Fitting a minibinder to an archaeal Toprim domain

A surface that mixes greasy patches with charged groups poses a chemical problem: a partner must cover the hydrocarbon while compensating for the water it strips from the charges. Here that surface belongs to an archaeal Toprim domain-containing protein, and the partner is a 63-residue minibinder. All structures and binding effects below are computed, not measured in a laboratory.

Target: MHYQEQGAWTRFGGIPVVVEGTRDERTLRALGFTGPIEKVNRGWDRPRLIAYLHSEYCSRPTPDRSPSVILLMDWDRTGGRIQSSIRERLMAMDCPVDEDLRNVLLRTMKPEGRTVESLWLMPHLLIH

Starting binder and first lead: MLTEEDRKMAEEIAKENGLKVIEVYVEGNSLVVFADDRKKDGRPPLMQLNKKSGDYFILTFPR

Here is the predicted structure of the unmutated complex.
Amino acid sequence: MHYQEQGAWTRFGGIPVVVEGTRDERTLRALGFTGPIEKVNRGWDRPRLIAYLHSEYCSRPTPDRSPSVILLMDWDRTGGRIQSSIRERLMAMDCPVDEDLRNVLLRTMKPEGRTVESLWLMPHLLIH
Amino acid sequence: MLTEEDRKMAEEIAKENGLKVIEVYVEGNSLVVFADDRKKDGRPPLMQLNKKSGDYFILTFPR
Repeated sequence: MHYQEQGAWTRFGGIPVVVEGTRDERTLRALGFTGPIEKVNRGWDRPRLIAYLHSEYCSRPTPDRSPSVILLMDWDRTGGRIQSSIRERLMAMDCPVDEDLRNVLLRTMKPEGRTVESLWLMPHLLIH
Repeated sequence: MLTEEDRKMAEEIAKENGLKVIEVYVEGNSLVVFADDRKKDGRPPLMQLNKKSGDYFILTFPR
């Protein structure tokens, strides 16, 4: 078994990750994520953003209702509100979302590490 | 929660990527794997693996 690309590979291509802003995007790229990244903070109102995400990633059903996008907002109050708003709107349009990484990180990170940008500081942020 | 099949899947994929599994978290349709890359200066990778699709990605944290 040999590497194809360090820090870049996926088995079936990249599912997009939706984050709040440019700093989060830069952090994920620095951590080696090579799939599509979409930003909530792009100067669009919410209905336009939701229509775009649906058109780009949810226009065809996925096999076995597999998620079409990963949502990864910060773990603070503002991020939680954005997370819930986007989840609810995409689900109402039959666009399944993945929150699994966010939920695991919430369980495993120390409270002071409640932003996507702070992932750069791991493992100092993990709870044993 | 974590079945023997899930752990073996995580270990096989991690091994293919040069990683040793430290901990596996089961969440929804995912295995979130905290791993160790013995070839790097102690920087722990994290892998998210979708059990249904087989898609995964790896994040490598700096030290």

Every substitution is made in the binder, and each mutant is compared with the current lead.

1. Is serine in place of Phe34, a second-strand residue lying against target Val104, Thr108, Met122 and Leu126, better, worse or a tie? Far worse, by prediction. Serine holds no steady contact and the binder shifts, probably because a small polar group cannot cover this greasy patch.

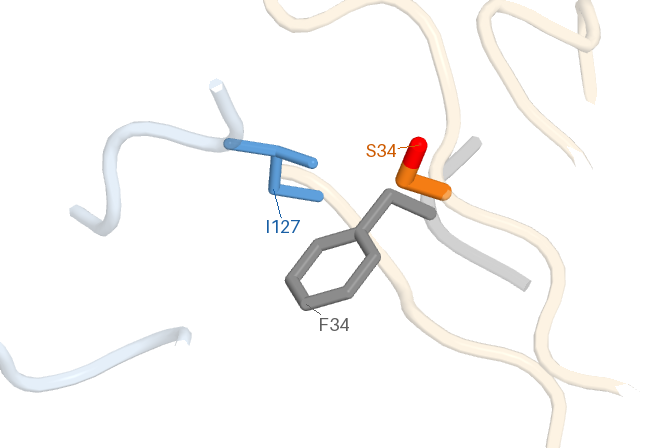
Serine in place of Phe34 near target Ile127, with the old binder overlaid on the new pose (old side chain gray, new orange, target blue). Throughout, dashed lines are the polar contacts of just the one model drawn; the text goes by what most predictions agree on, which may be fewer bonds.

2. Binder Asn29, Val32, Asn50 and Tyr56 respectively meet target Asp100, Leu101 and Val104, Pro67 (faintly), and Arg11. Do serine, arginine, aspartate and glutamate in their respective places weaken binding? Yes, severely in the model, which finds no reliable placement. Burying arginine among hydrocarbons may be costly, but no substitution is isolated.

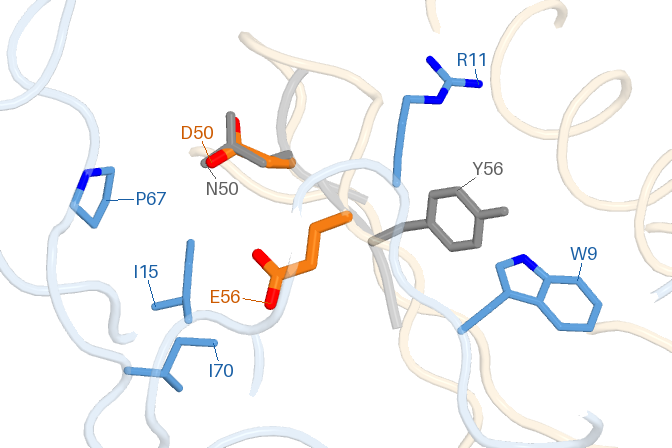
Glutamate and aspartate in place of Tyr56 and Asn50, overlaid on the earlier pose near target Arg11 and Pro67.

3. Is the interaction reinforced by serine in place of Pro45, histidine of Gln48, threonine of Ser53 and glutamate of Asp55? Of these, only Gln48 makes a firm contact, hydrogen-bonding to target Asp98. Yes, it is likely reinforced, and this mutant becomes the current lead. His48 keeps that bond and adds target Leu101, Thr53 and Glu55 reach target Ile15, and the shifted binder picks up target Trp9. Broader coverage may explain the joint gain.

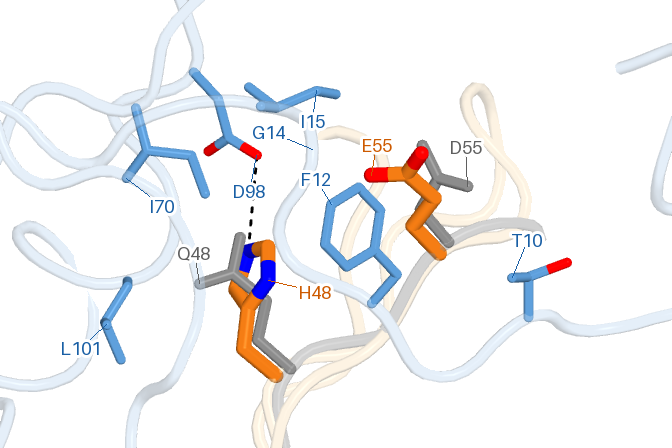
Histidine and glutamate in place of Gln48 and Asp55, with target Ile15, Asp98 and Leu101.

4. How does valine rate in place of Ile58, which rests on target Arg11 from the fourth strand? A predicted tie, so isoleucine stays. Valine keeps the contact, suggesting that the extra carbon adds little.

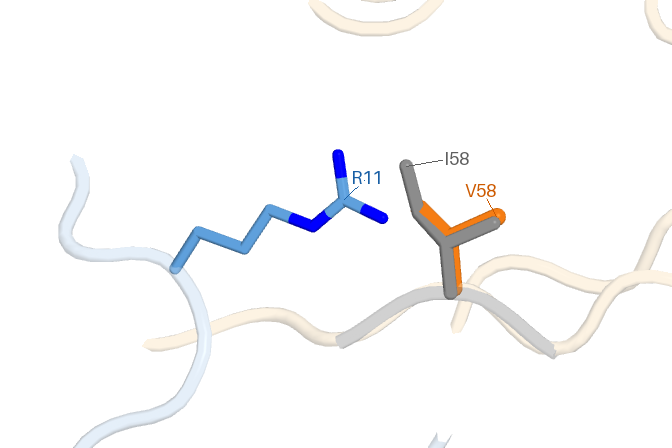
Valine in place of Ile58, with target Arg11.

5. On the first strand, binder Glu27 forms a salt bridge with target Arg107, hydrogen-bonds to target Asn103 and lies against target Asp100 and Val104. Does aspartate in its place weaken binding? Yes, the predicted loss is large, with no dependable pose. The shorter chain may miss its partners while holding its charge near Asp100.

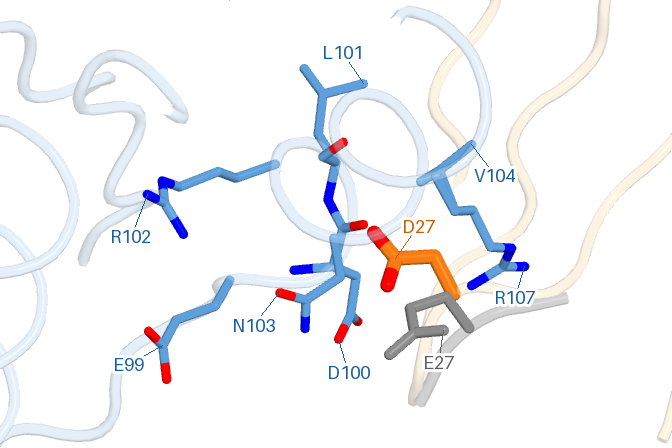
Aspartate in place of Glu27, overlaid on the earlier pose near target Asp100, Asn103 and Arg107.

6. Is the interaction reinforced by arginine in place of Glu27, whose salt bridge sits close to the negative target Asp100? No, it is likely much undermined. Arginine still touches target Asp100 and Val104, but loses the Asn103 bond and probably repels Arg107.

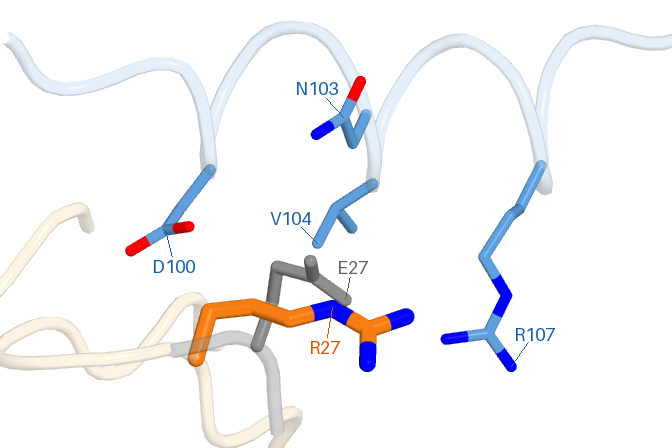
Arginine in place of Glu27, with target Asp100 and Arg107.

7. Is valine in place of Tyr25, which covers target Val104 and Thr108, better, worse or a tie? Better, as modelled, and it joins the current lead. Valine keeps only Val104, which binder Phe34 now also reaches. The smaller, strand-favoring residue may let its neighbors settle closer.

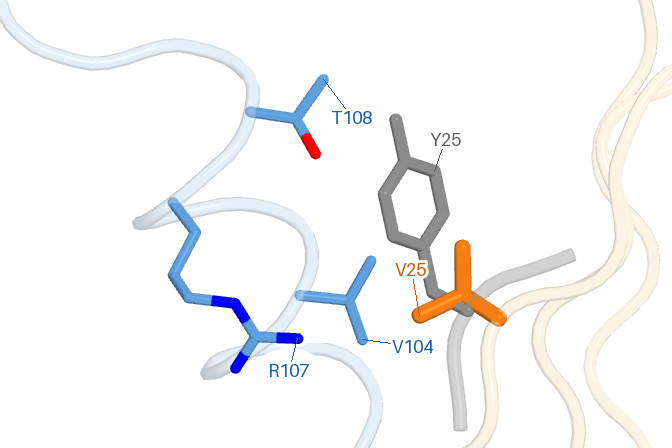
Valine in place of Tyr25, with target Val104 and Thr108.

8. Binder Asn29 makes a backbone hydrogen bond with target Asp100, Phe34 touches target Val104 and Leu126, and Glu55 bonds to the target backbone at Gly14 and Ile15. Does leucine in place of Asn29, with methionine at the other two, weaken binding? Yes, greatly, by prediction. Those bonds vanish, Met34 keeps only Leu126, and Met55 moves to target Phe12. Both polar and greasy losses may contribute.

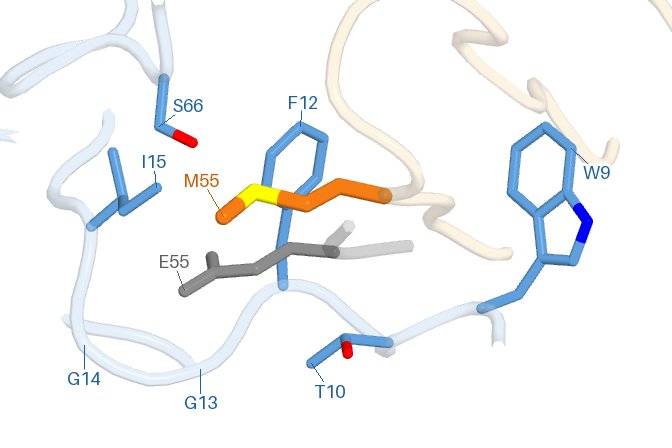
Methionine in place of Glu55, with target Phe12, Gly14 and Ile15.

9. Is the interaction reinforced by isoleucine in place of Leu46, a third-strand contact for target Leu101? No, it is likely undermined. Isoleucine meets target Leu126 instead, suggesting that branching nearer the backbone points its bulk away from Leu101.

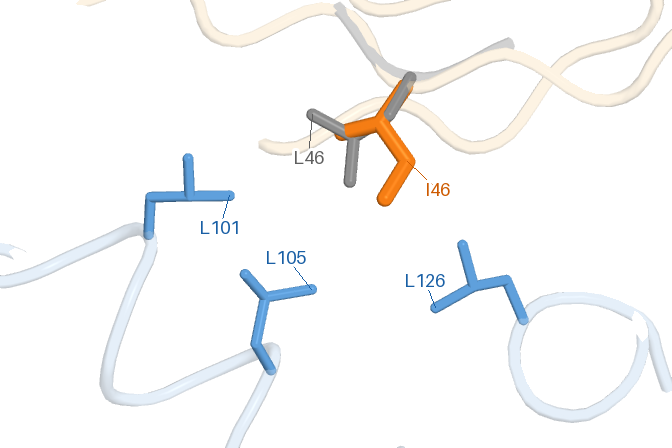
Isoleucine in place of Leu46, with target Leu101 and Leu126.

10. Binder Asn50 now bonds to target Asp98, Thr53 touches target Ile15 and Pro67, and Glu55 holds the backbone around Ile15. How do phenylalanine, serine and aspartate rate in their respective places? Far worse, in the prediction. The binder shifts: Phe50 meets target Ser66 and Pro67, Ser53 disengages, and Asp55 nears the like-charged target Asp64. Lost bonds to Asp98, including binder His48's, may matter.

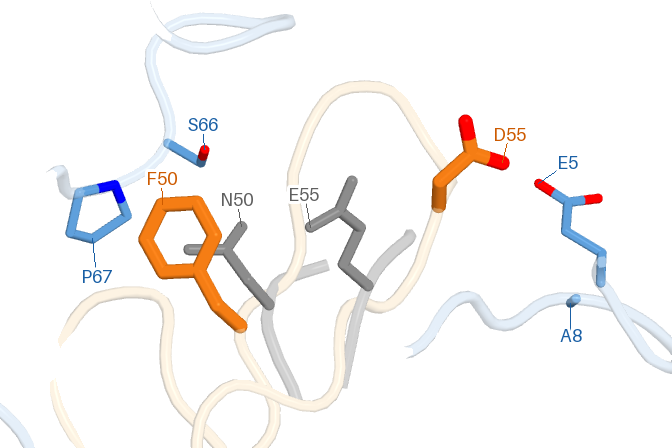
Aspartate and phenylalanine in place of Glu55 and Asn50 near target Ser66 and Pro67, with the old binder overlaid on the new pose.

11. Binder Asn17 and Ile58 meet target Arg11, while Leu46 and Phe57 share target Leu101, Phe57 also touching Phe33. Does alanine in place of Asn17 and Leu46, with leucine in place of Phe57 and valine of Ile58, weaken binding? Yes, the expected drop is steep. Both alanines disengage, Leu57 keeps only Phe33, and the binder shifts. Uncovering Leu101 is a plausible cause, though untested alone.

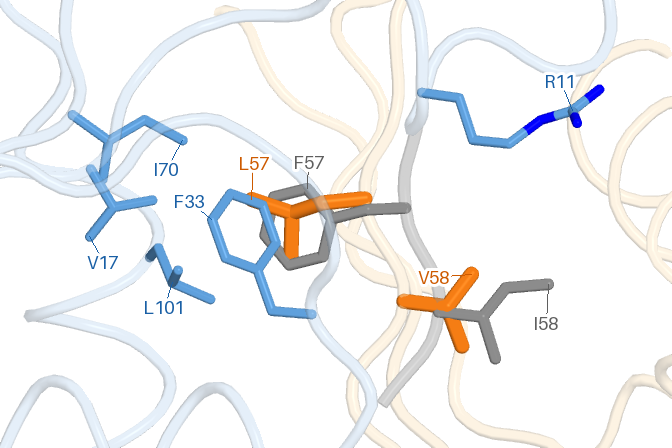
Leucine and valine in place of Phe57 and Ile58, with target Arg11, Phe33 and Leu101.

12. Is the interaction reinforced by tyrosine in place of Met9, glycine of Glu27 and methionine of Ile58, whose partners include target Trp9, Arg107 and Arg11 respectively? No, it is likely undermined. All three contacts go as the binder shifts. A new backbone bond from binder Gly28 to target Asp100 may soften the loss.

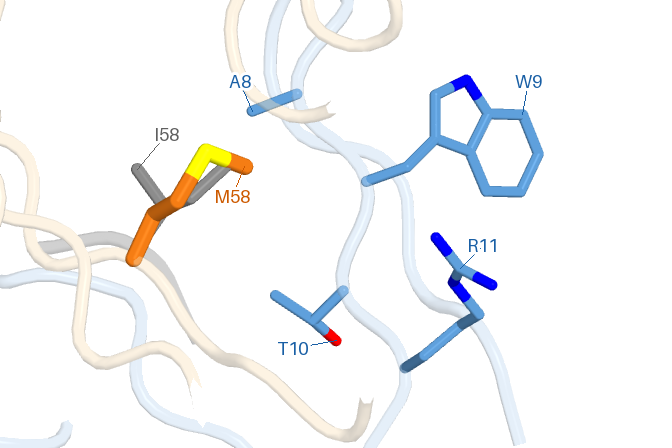
Methionine in place of Ile58, with target Trp9 and Arg11.

13. Binder Glu23 grazes target His128, Asp37 has no steady partner, and Tyr56 lies along target Trp9 to Arg11, pairing backbones with Thr10 and Phe12. Are lysine, asparagine and phenylalanine in their respective places better, worse or a tie? Better, as computed, and all three enter the current lead. Phe56 loses its contacts, while binder Ser30, Phe34 and Phe57 gain target Asp98, His128 and Ile70 respectively. The substituted residues' own contacts do not explain the gain.

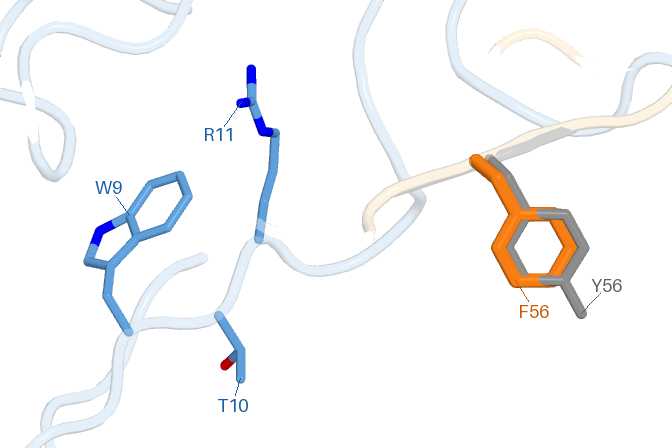
Phenylalanine in place of Tyr56, with target Trp9, Thr10 and Arg11.

14. Binder Glu27 pairs with target Arg107, Ser30 bonds to target Asp98 and Asp100, and Phe57 and Phe61 cover greasy groups including target Phe33 and Leu119. Does threonine in place of Ser30, with methionine at the other three, weaken binding? Yes, drastically in the model, leaving no trustworthy pose. Losing a salt bridge and two rings together probably removes too much support.

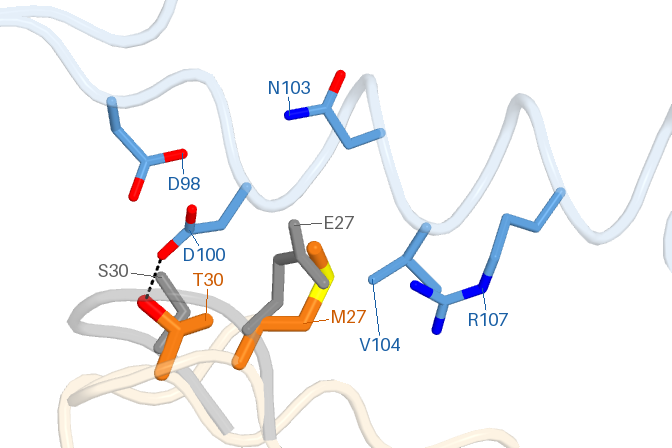
Methionine and threonine in place of Glu27 and Ser30, with target Asp98, Asp100 and Arg107.

15. Is the interaction reinforced by leucine in place of Ile58, which now only brushes target Leu31, Gly32 and Phe33? No, it is likely much undermined. Leucine's contacts are similarly faint and do not explain this, although binder Ser30, Phe34 and Pro62 each lose a partner. The strand may prefer the beta-branching of isoleucine or valine.

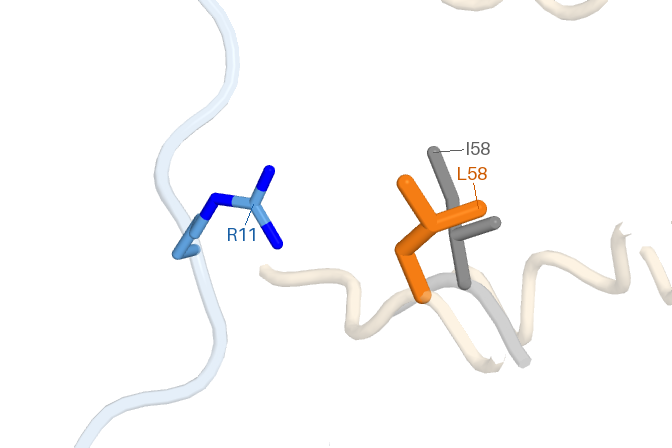
Leucine in place of Ile58, with target Arg11.

16. How does aspartate rate in place of Glu55, which now forms a salt bridge with target Arg11 and bonds to target Ile15's backbone? A predicted tie, so glutamate stays. Aspartate settles against target Thr10 and Gly13, suggesting that this salt bridge is dispensable.

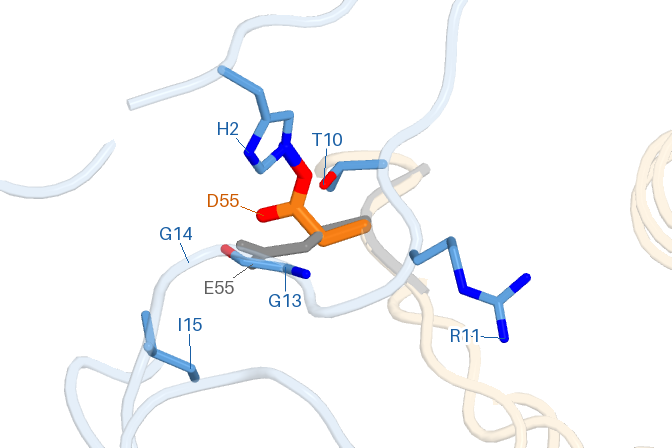
Aspartate in place of Glu55, with target Thr10, Arg11, Gly13 and Ile15.

17. Binder Lys23 and Gly28 graze target His128 and Asp100 respectively, Phe34 covers target Val104, Leu126 and His128, and Glu55 pairs with target Arg11. Do serine, methionine, asparagine and arginine in their respective places weaken binding? Yes, heavily, by prediction. Met28 and Arg55 make backbone-mediated bonds with target Asp100 and Gly13, but Asn34 hardly reaches the target. The missing ring is a likely contributor.

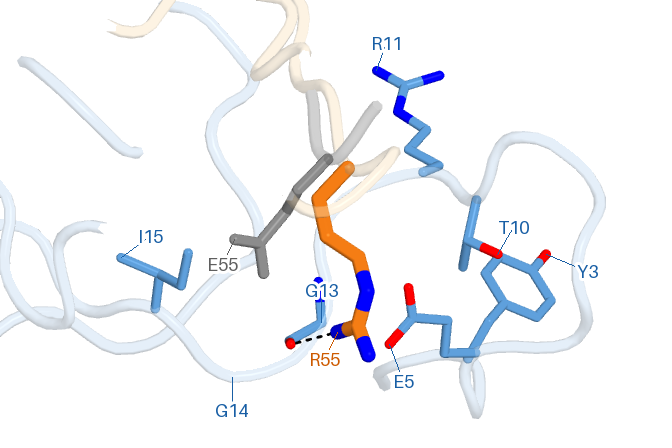
Arginine in place of Glu55, with target Arg11 and Gly13.

18. Binder Asn29 bonds to target Asp100, Phe34 covers its greasy patch, and Pro62 rests on target Trp120 and Pro123. Is the interaction reinforced by aspartate, serine and valine in their respective places? No, it is likely undermined severely, and no credible pose emerges. Ser34 was damaging alone, and Asp29 may also repel Asp100.

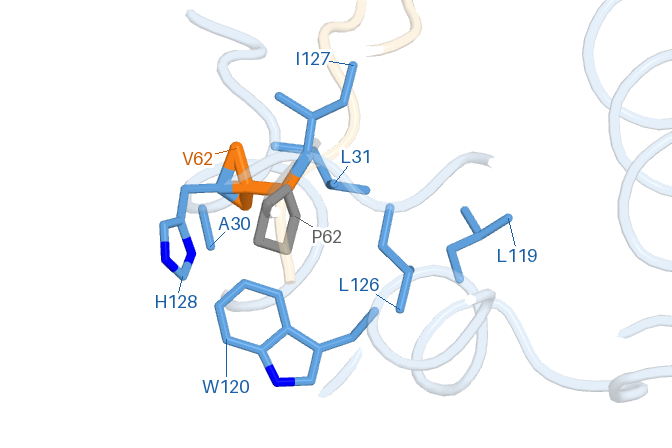
Valine in place of Pro62, with target Leu119 and Trp120.

The best design overall is mutant 13, which also carries the substitutions of mutants 3 and 7. Its interface is confidently modelled, and it is predicted to bind far better than the start.

Final binder: MLTEEDRKMAEEIAKENGLKVIKVVVEGNSLVVFADNRKKDGRPSLMHLNKKTGEFFILTFPR

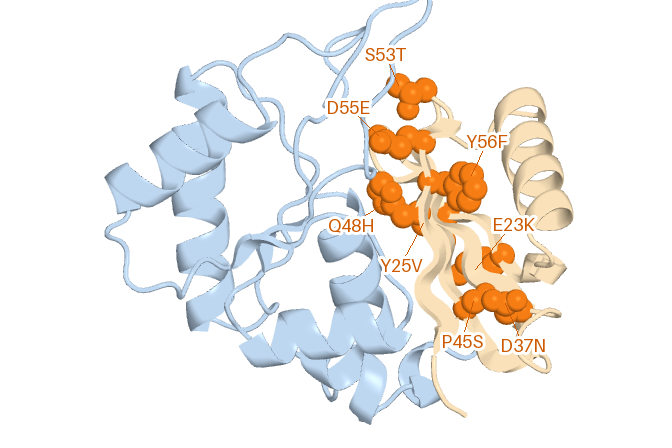
The final complex, target pale blue and binder pale orange, with side chains that differ from the start as orange spheres.

The predictions favor greasy strand residues bordered by well-placed polar groups. The clearest preferences are binder Phe34 over target Val104 and Leu126, Glu27 reaching target Asn103 and Arg107, Leu46 on target Leu101, compact valine at binder position 25, and a beta-branched residue at 58.

Other modelled contacts lack individual tests. Binder Phe57, Leu59, Phe61 and Pro62 cover the hydrophobic surface around target Leu31, Phe33, Leu119 and Trp120, while binder Thr60 pairs backbones with Leu31. Binder Asn29, Ser30 and His48 supply hydrogen bonds to target Asp98 and Asp100.

Binder position 55 accepts either acid in the final design. The predictions argue against a small polar residue at 34, a shortened or positive side chain at 27, and even swaps between leucine and isoleucine at 46 or 58.